A nanobody against TusD, mutation by mutation

The target is TusD, a subunit of a bacterial sulfurtransferase complex: MRLTILVQCPPQAYSDSLNALNFSAAALKRGHSIDKVFFYGDGVYTAGAQTAAAQDDKSVSELWQNFIEENSIDALVCISSATQRGIIDDERFSRTNTNNMTCLPCYRIAGLGELIDAYQQGHRLIQFH

The starting binder is a 124-residue nanobody: QVQLQESGGGLVQPGGSLRLSCAASGRTSRTDIMGWFRQAPGKGREFVASINWRGSLIDYTDSVKGRFTISRDNAKNTMYLQMNNLKPEDTATYYCARKDFGQLVREVSDYDHWGQGTQVTVSS

Folding the sequences together gives this model.
């Protein structure tokens, strides 16, 4: 089964974000494929590089980064949600950053058209709030 | 813009070894998949091996399992194919290929970027 995972919950909503991650990992272990993980709304903070997490445990953002890199996941960040929240894909100027949060390199900023394409291709959409 | 350049091909006797390199230039997403394909004269390109950025996912075509080892050195932005116990059937032009993310796949059409190829000839 080809899945597209939608993540609206921020990394600070630890339980909700971790549930989405654990579902995604379990889906791969069961032999499903993940076409995309799409972060939107407050979920886009998951992709931000500069916000220090509490040091108690691994941050959910770090767990997502490891999952994405280990499994070559197509991880998308909604362009309008990111813009509203100051998250930019500024790789050419990332070393000259000012006040904006840099998107981690394993994410790409994309529009809603990518999600519509997944739906039209018959992917199963699973949403986490 | 990703550019790929293979090297390390040559003429070798059956049972010998070669190591191919694929130097990549350009931006990495840390989710890319790189692969090796080969093309014998008069035949289509066929899948040999693939590896994700972390090296946590690796795939080989059956005819090379146990003889070929794919690896990558991300600090040098270079992928390798160690080919041991080479056979005349391994004679081909070897190509490296890259796709930006997704599952390990074996189809030529799934890869976005290609090198120019390096010749491997196995003959006595």
């Amino acid at each position: 089964m080809r899945l597209t995972i939608l993540v609206q919950c921020p990394p600070q909503a630890y339980s909700d974000s971790l549930n989405a991650l654990n579902f995604s990992a379990a889906a791969l272990k069961r032999g499903h494929s993940i076409d995309k993980v799409f972060f939107y709304g407050d979920g886009v903070y998951t992709a931000g590089a500069q916000t220090a997490a509490a040091q108690d445990d691994k941050s959910v953002s770090e767990l997502w980064q490891n999952f994405i890199e280990e499994n070559s996941i197509d991880a998308l960040v909604c362009i309008s949600s990111a813009t509203q929240r100051g998250i930019i894909d500024d790789e050419r100027f990332s070393r000259t950053n000012t006040n904006n949060m840099t998107c981690l390199p394993c994410y790409r900023i994309a529009g809603l058209g990518e999600l519509i394409d997944a739906y039209q291709q018959g992917h199963r959409l699973i949403q986490f709030h | 813009q990703v550019q790929l350049q293979e090297s390390g091909g040559g003429l070798v006797q059956p049972g010998g070894s070669l190591r191919l390199s694929c130097a990549a230039s350009g931006r990495t997403s840390r989710t890319d998949i790189m692969g090796w394909f080969r093309q014998a004269p008069g035949k289509g390109r066929e899948f040999v091996a693939s590896i994700n950025w972390r090296g946590s996912l690796i795939d080989y075509t059956d005819s090379v399992k146990g003889r070929f080892t794919i690896s990558r050195d991300n600090a040098k932005n270079t992928m390798y194919l160690q080919m041991n116990n080479l056979k005349p059937e391994d004679t081909a032009t070897y190509y490296c290929a890259r796709k930006d993310f997704g599952q390990l796949v074996r189809e030529v059409s799934d890869y976005d970027h290609w090198g120019q190829g390096t010749q491997v000839t196995v003959s006595s």

The site on TusD centers on the end of a helix carrying N66, I68, E69, E70 and N71, and continues into a loop with S72 and D74. Beside it lies the stretch from P105 to R108. Numbering is sequential along each chain, with no antibody scheme. All structures and changes in binding here are computed predictions, not measurements.

At the start, the binder's CDR1 loop rests against target I68, E69, S72 and C106. CDR2 meets the acidic end of the helix, and CDR3 touches the loop that follows.

What happens with N52->R and R54->S in CDR2? Binder N52 hydrogen-bonds to the backbone of target E70, while R54 bonds to target N66 and forms salt bridges with E69 and E70. The variant ranks far worse and has no reliable placement. Serine probably cannot replace those bridges, and arginine may crowd position 52.

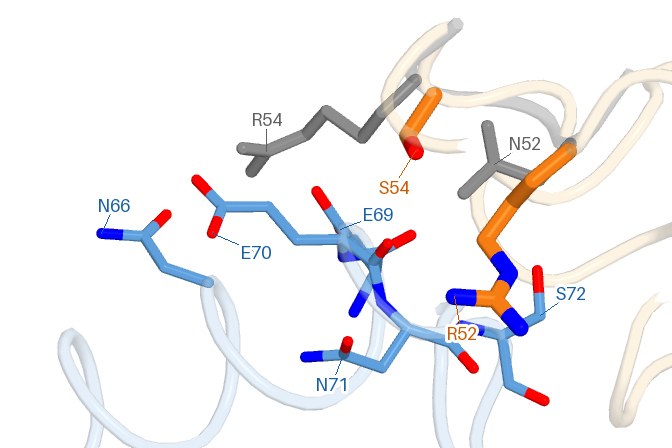
R54->S and N52->R laid onto the earlier pose near target N66, E69, E70, N71 and S72, with old side chains gray, new ones orange and target residues blue. In every panel, a dashed line is a polar contact in that particular model; the discussion ignores those that don't recur across predictions.

How about T31->E with R54->K? In CDR1, T31 nestles against target I68, S72 and C106 and makes a backbone hydrogen bond to S72, while R54 holds the two glutamates. This ranks far lower, and the pose is uncertain. Lysine keeps the positive charge, but it may bond less well, or glutamate may not fit the threonine's space.

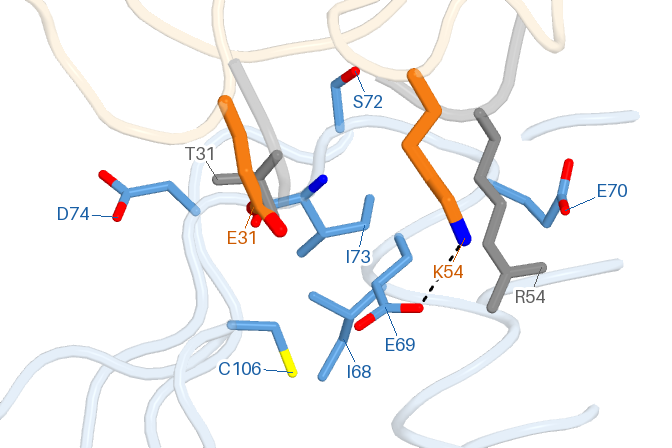
T31->E and R54->K with target I68, E69, E70, S72 and C106.

What do S29->Y in CDR1 and F101->M in CDR3 do? S29 only grazes target P105 and C106, and F101 leans on target D74. The pair ranks worse, with no dependable structure to explain why. Either adding a ring at 29 or removing one at 101 could be responsible.

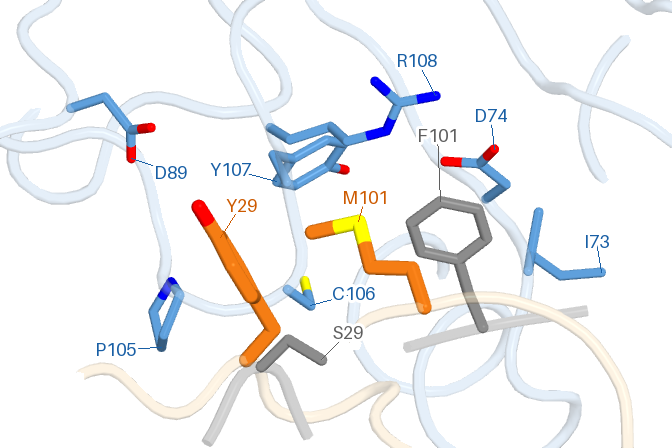
F101->M and S29->Y with target D74, P105, C106 and R108.

How does N52->F fare alongside G102->R? Both old residues bond to the target's backbone, N52 at E70 and CDR3's G102 at S72. The mutations are predicted to be very harmful, leaving no settled binding mode. Phenylalanine cannot make asparagine's hydrogen bond, and arginine may be awkward where glycine brings the backbones together.

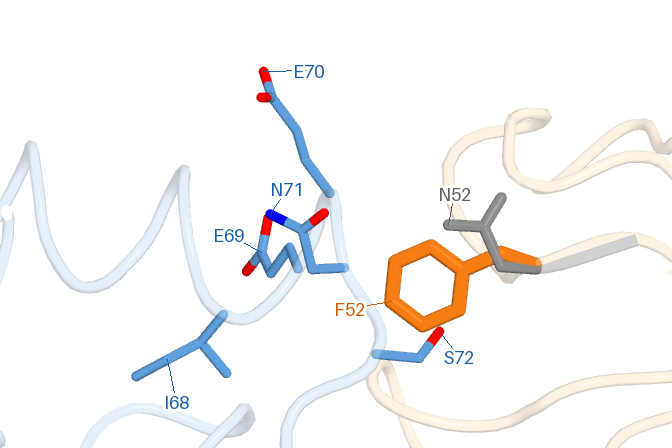
N52->F laid onto the earlier pose beside target I68 through S72.

What about G55->S and F101->Y? G55 in CDR2 has no lasting target contact, and F101 lies against target D74. This design ranks better and becomes the running best. Y101 touches target R108 as well as D74, although binder I33 loses its contact with target S72. The tyrosine's longer reach is a plausible cause, but S55, while making no steady contact, could affect loop shape.

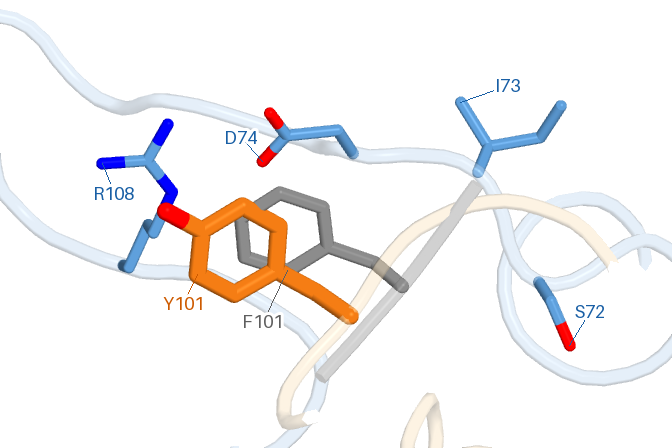
F101->Y with target S72, I73, D74 and R108.

On that background, what comes of S29->L and S56->I? S29 now shares a backbone hydrogen bond with target C106, and S56 in CDR2 bonds to the backbone of target E70. The result ranks higher, so both mutations carry forward. L29 rests on target R108 and I56 on target E70, and binder R30 gains a backbone bond to target P105. Charged side chains have hydrocarbon stems, which may suit these greasy partners, though neither mutation is tested alone.

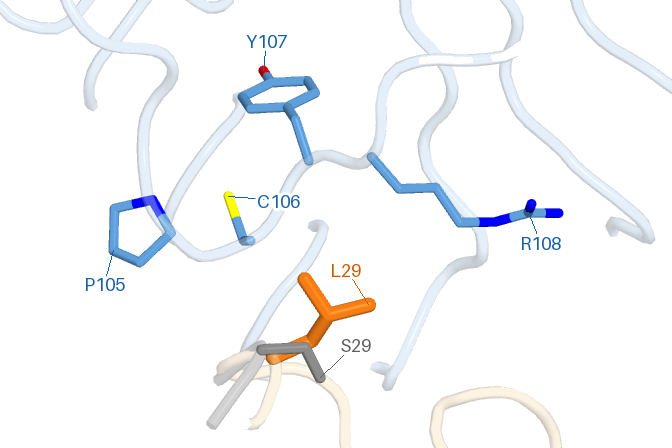
S29->L with target P105, C106, Y107 and R108.

What if two binder arginines change, through R27->Y and R54->H? R27 in CDR1 forms a salt bridge and a hydrogen bond with target D89, and R54 engages target N66, E69 and E70. The design ranks far below the running best and cannot be placed with confidence. Both replacements are largely uncharged, so lost salt bridges are a likely cause.

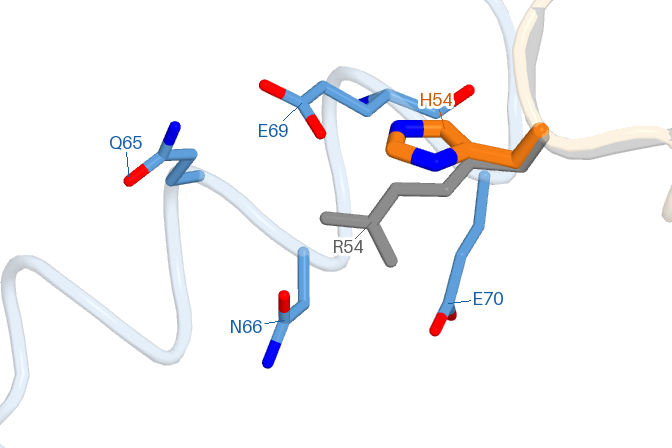
R54->H laid onto the earlier pose near target Q65, N66, E69 and E70.

Where do D32->E and G102->Q lead? D32 in CDR1 brushes target S72, and G102 pairs its backbone with that same residue. The variant ranks far worse. Both contacts survive, while binder L29 shifts from target R108 to C106. The contacts do not explain so large a drop, though the loop may need glycine's flexibility.

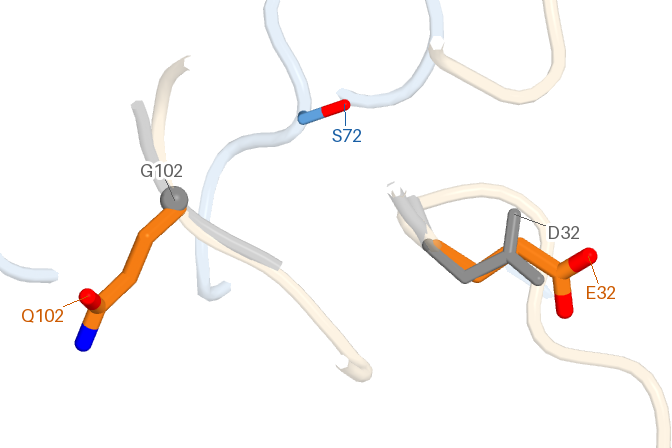
G102->Q and D32->E with target S72.

How does L29->F do on its own, given that the leucine lies against target R108? It ranks lower. F29 still touches R108, but the backbone bond between binder R30 and target P105 disappears. The larger ring may nudge CDR1 out of position.

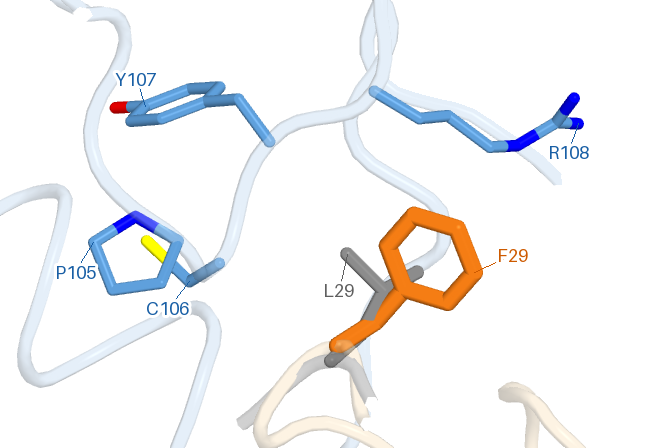
L29->F with target P105 through R108.

What is the effect of L29->D with Y101->R? Both old residues touch target R108, with Y101 now also hydrogen-bonding to it and still resting on target D74. The pair is predicted to be very harmful, and no clear pose emerges. The new charges look complementary on paper, but they may be a poor exchange for the packing of leucine and tyrosine.

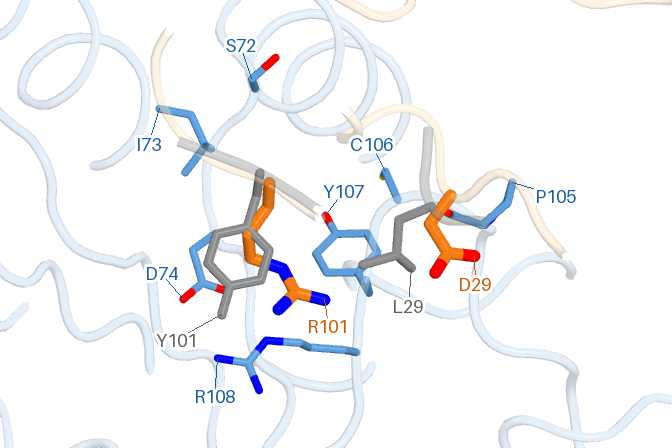
Y101->R and L29->D laid onto the earlier pose near target D74, P105, C106 and R108.

And R54->K with Y101->F? R54 bridges target E69 and E70 and bonds to N66, while Y101 contacts target D74 and R108. This trial ranks worse than the running best. K54 still touches both glutamates, but bridges only E69 and loses the N66 bond. F101 keeps its packing without the hydrogen bond to R108. Either loss could matter, since each replacement has fewer ways to make polar contacts.

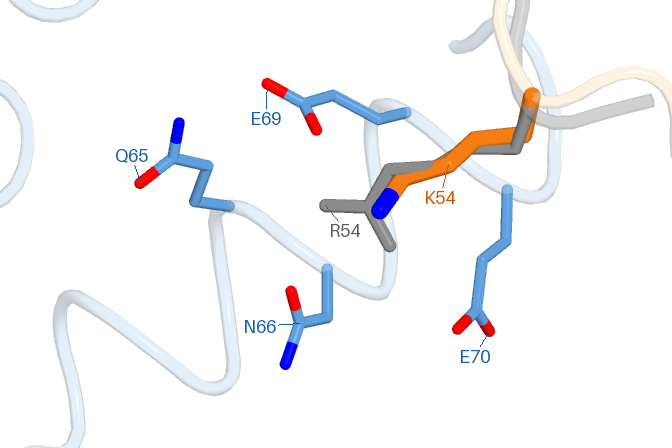
R54->K with target Q65, N66, E69 and E70.

What does L29->Y do in place of the leucine beside target R108? The design ranks lower. Y29 reaches target Y107 as well as R108, yet binder R30 again loses its backbone bond to target P105. Two aromatic replacements now share that loss, suggesting that loop position matters more here than added contact.

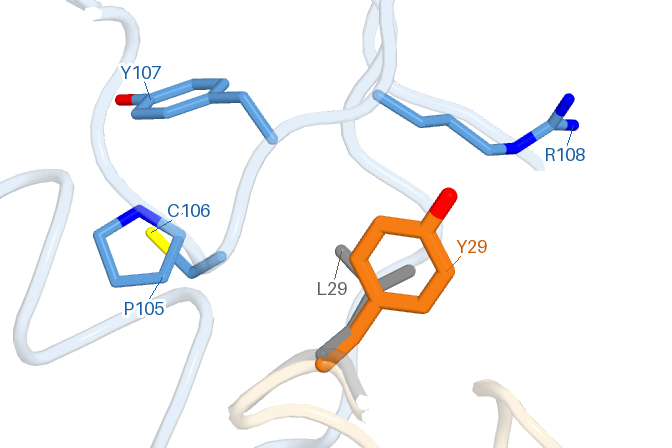
L29->Y with target P105, C106, Y107 and R108.

How does CDR2 respond to N52->Q and L57->R? In the running best, N52 bonds to target S72 and the E70 backbone, and L57 sits against target N71. The variant ranks far worse, with its placement unresolved. Glutamine may be too long for asparagine's bonds, or arginine may disrupt the leucine's packing.

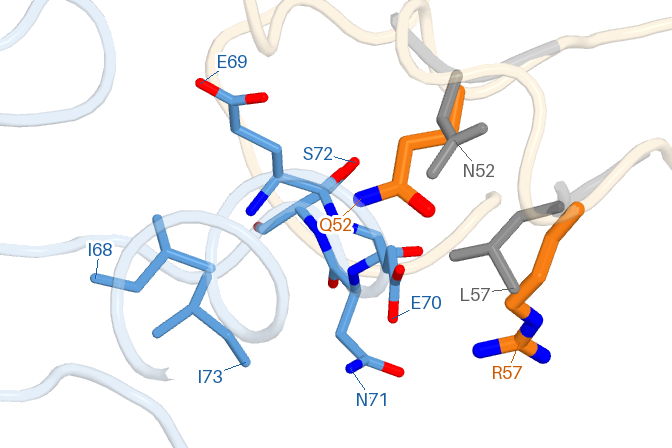
N52->Q and L57->R laid onto the earlier pose beside target I68 through I73.

What about L104->R, at a CDR3 position with no lasting target contact? It is predicted to be helpful and joins the running best. R104 makes no steady contact either, but binder N52 gains a hydrogen bond to the backbone of target E69, and binder Q103 gains one to that of target N71. The effect seems indirect, perhaps through loop shape or added positive charge near an acidic site.

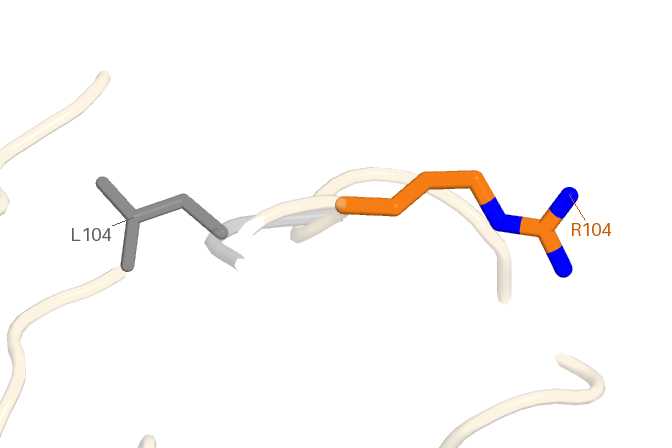
L104->R with the old binder laid onto the new pose and no target residue close enough to draw.

What happens with T31->D, where the threonine tucks against target I68, S72 and C106? It ranks far lower and yields no trustworthy pose. This single mutation shows that position 31 is sensitive in the model. As may also be true of the earlier glutamate, an acid is probably costly in a partly nonpolar spot near the target's own acids.

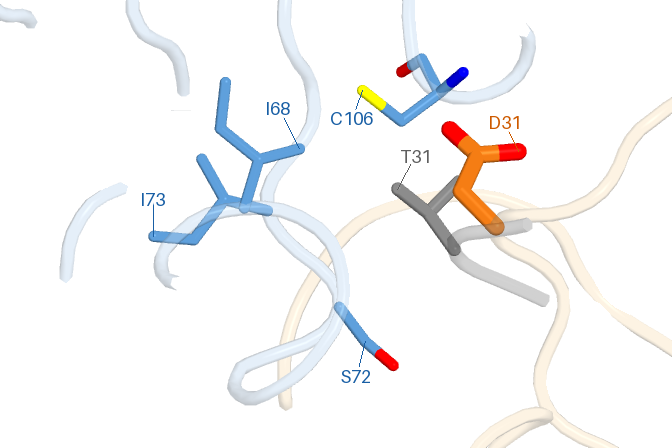
T31->D laid onto the earlier pose near target I68, S72, I73 and C106.

The best design overall carries S29->L, G55->S, S56->I, F101->Y and L104->R. It ranks far better than the start and has a confidently predicted interface. Its sequence is: QVQLQESGGGLVQPGGSLRLSCAASGRTLRTDIMGWFRQAPGKGREFVASINWRSILIDYTDSVKGRFTISRDNAKNTMYLQMNNLKPEDTATYYCARKDYGQRVREVSDYDHWGQGTQVTVSS

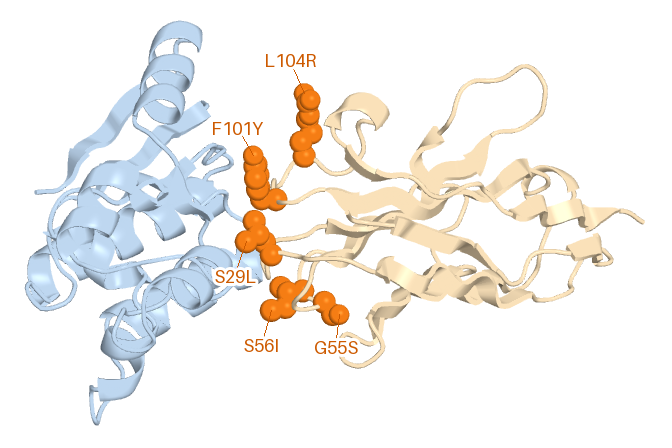
The whole final complex, with the target pale blue, the binder pale orange and side chains that differ from the start as orange spheres.

So what does TusD want from a binder? At its acidic helix end, the predictions favor arginine at binder position 54, reaching target N66, E69 and E70, and a short asparagine at 52, bonding to the helix backbone and target S72. Hydrophobic I56 and L57 cover target E70 and N71. Around target S72, they favor a small, uncharged threonine at 31 and glycine at 102, while tyrosine at 101 spans target D74 and R108. Many of these preferences come from paired mutations, so individual contributions remain inferences.

At the edges, the predictions favor residues that appear to support their neighbors' hydrogen bonds. Arginine ranks above leucine at 104, and leucine above either aromatic at 29, although neither position is among the final design's steady contacts. They argue against acids at 31, rings at 29 that cost binder R30 its bond to target P105, and combinations that enlarge 52 or 102 or give up the arginine at 54.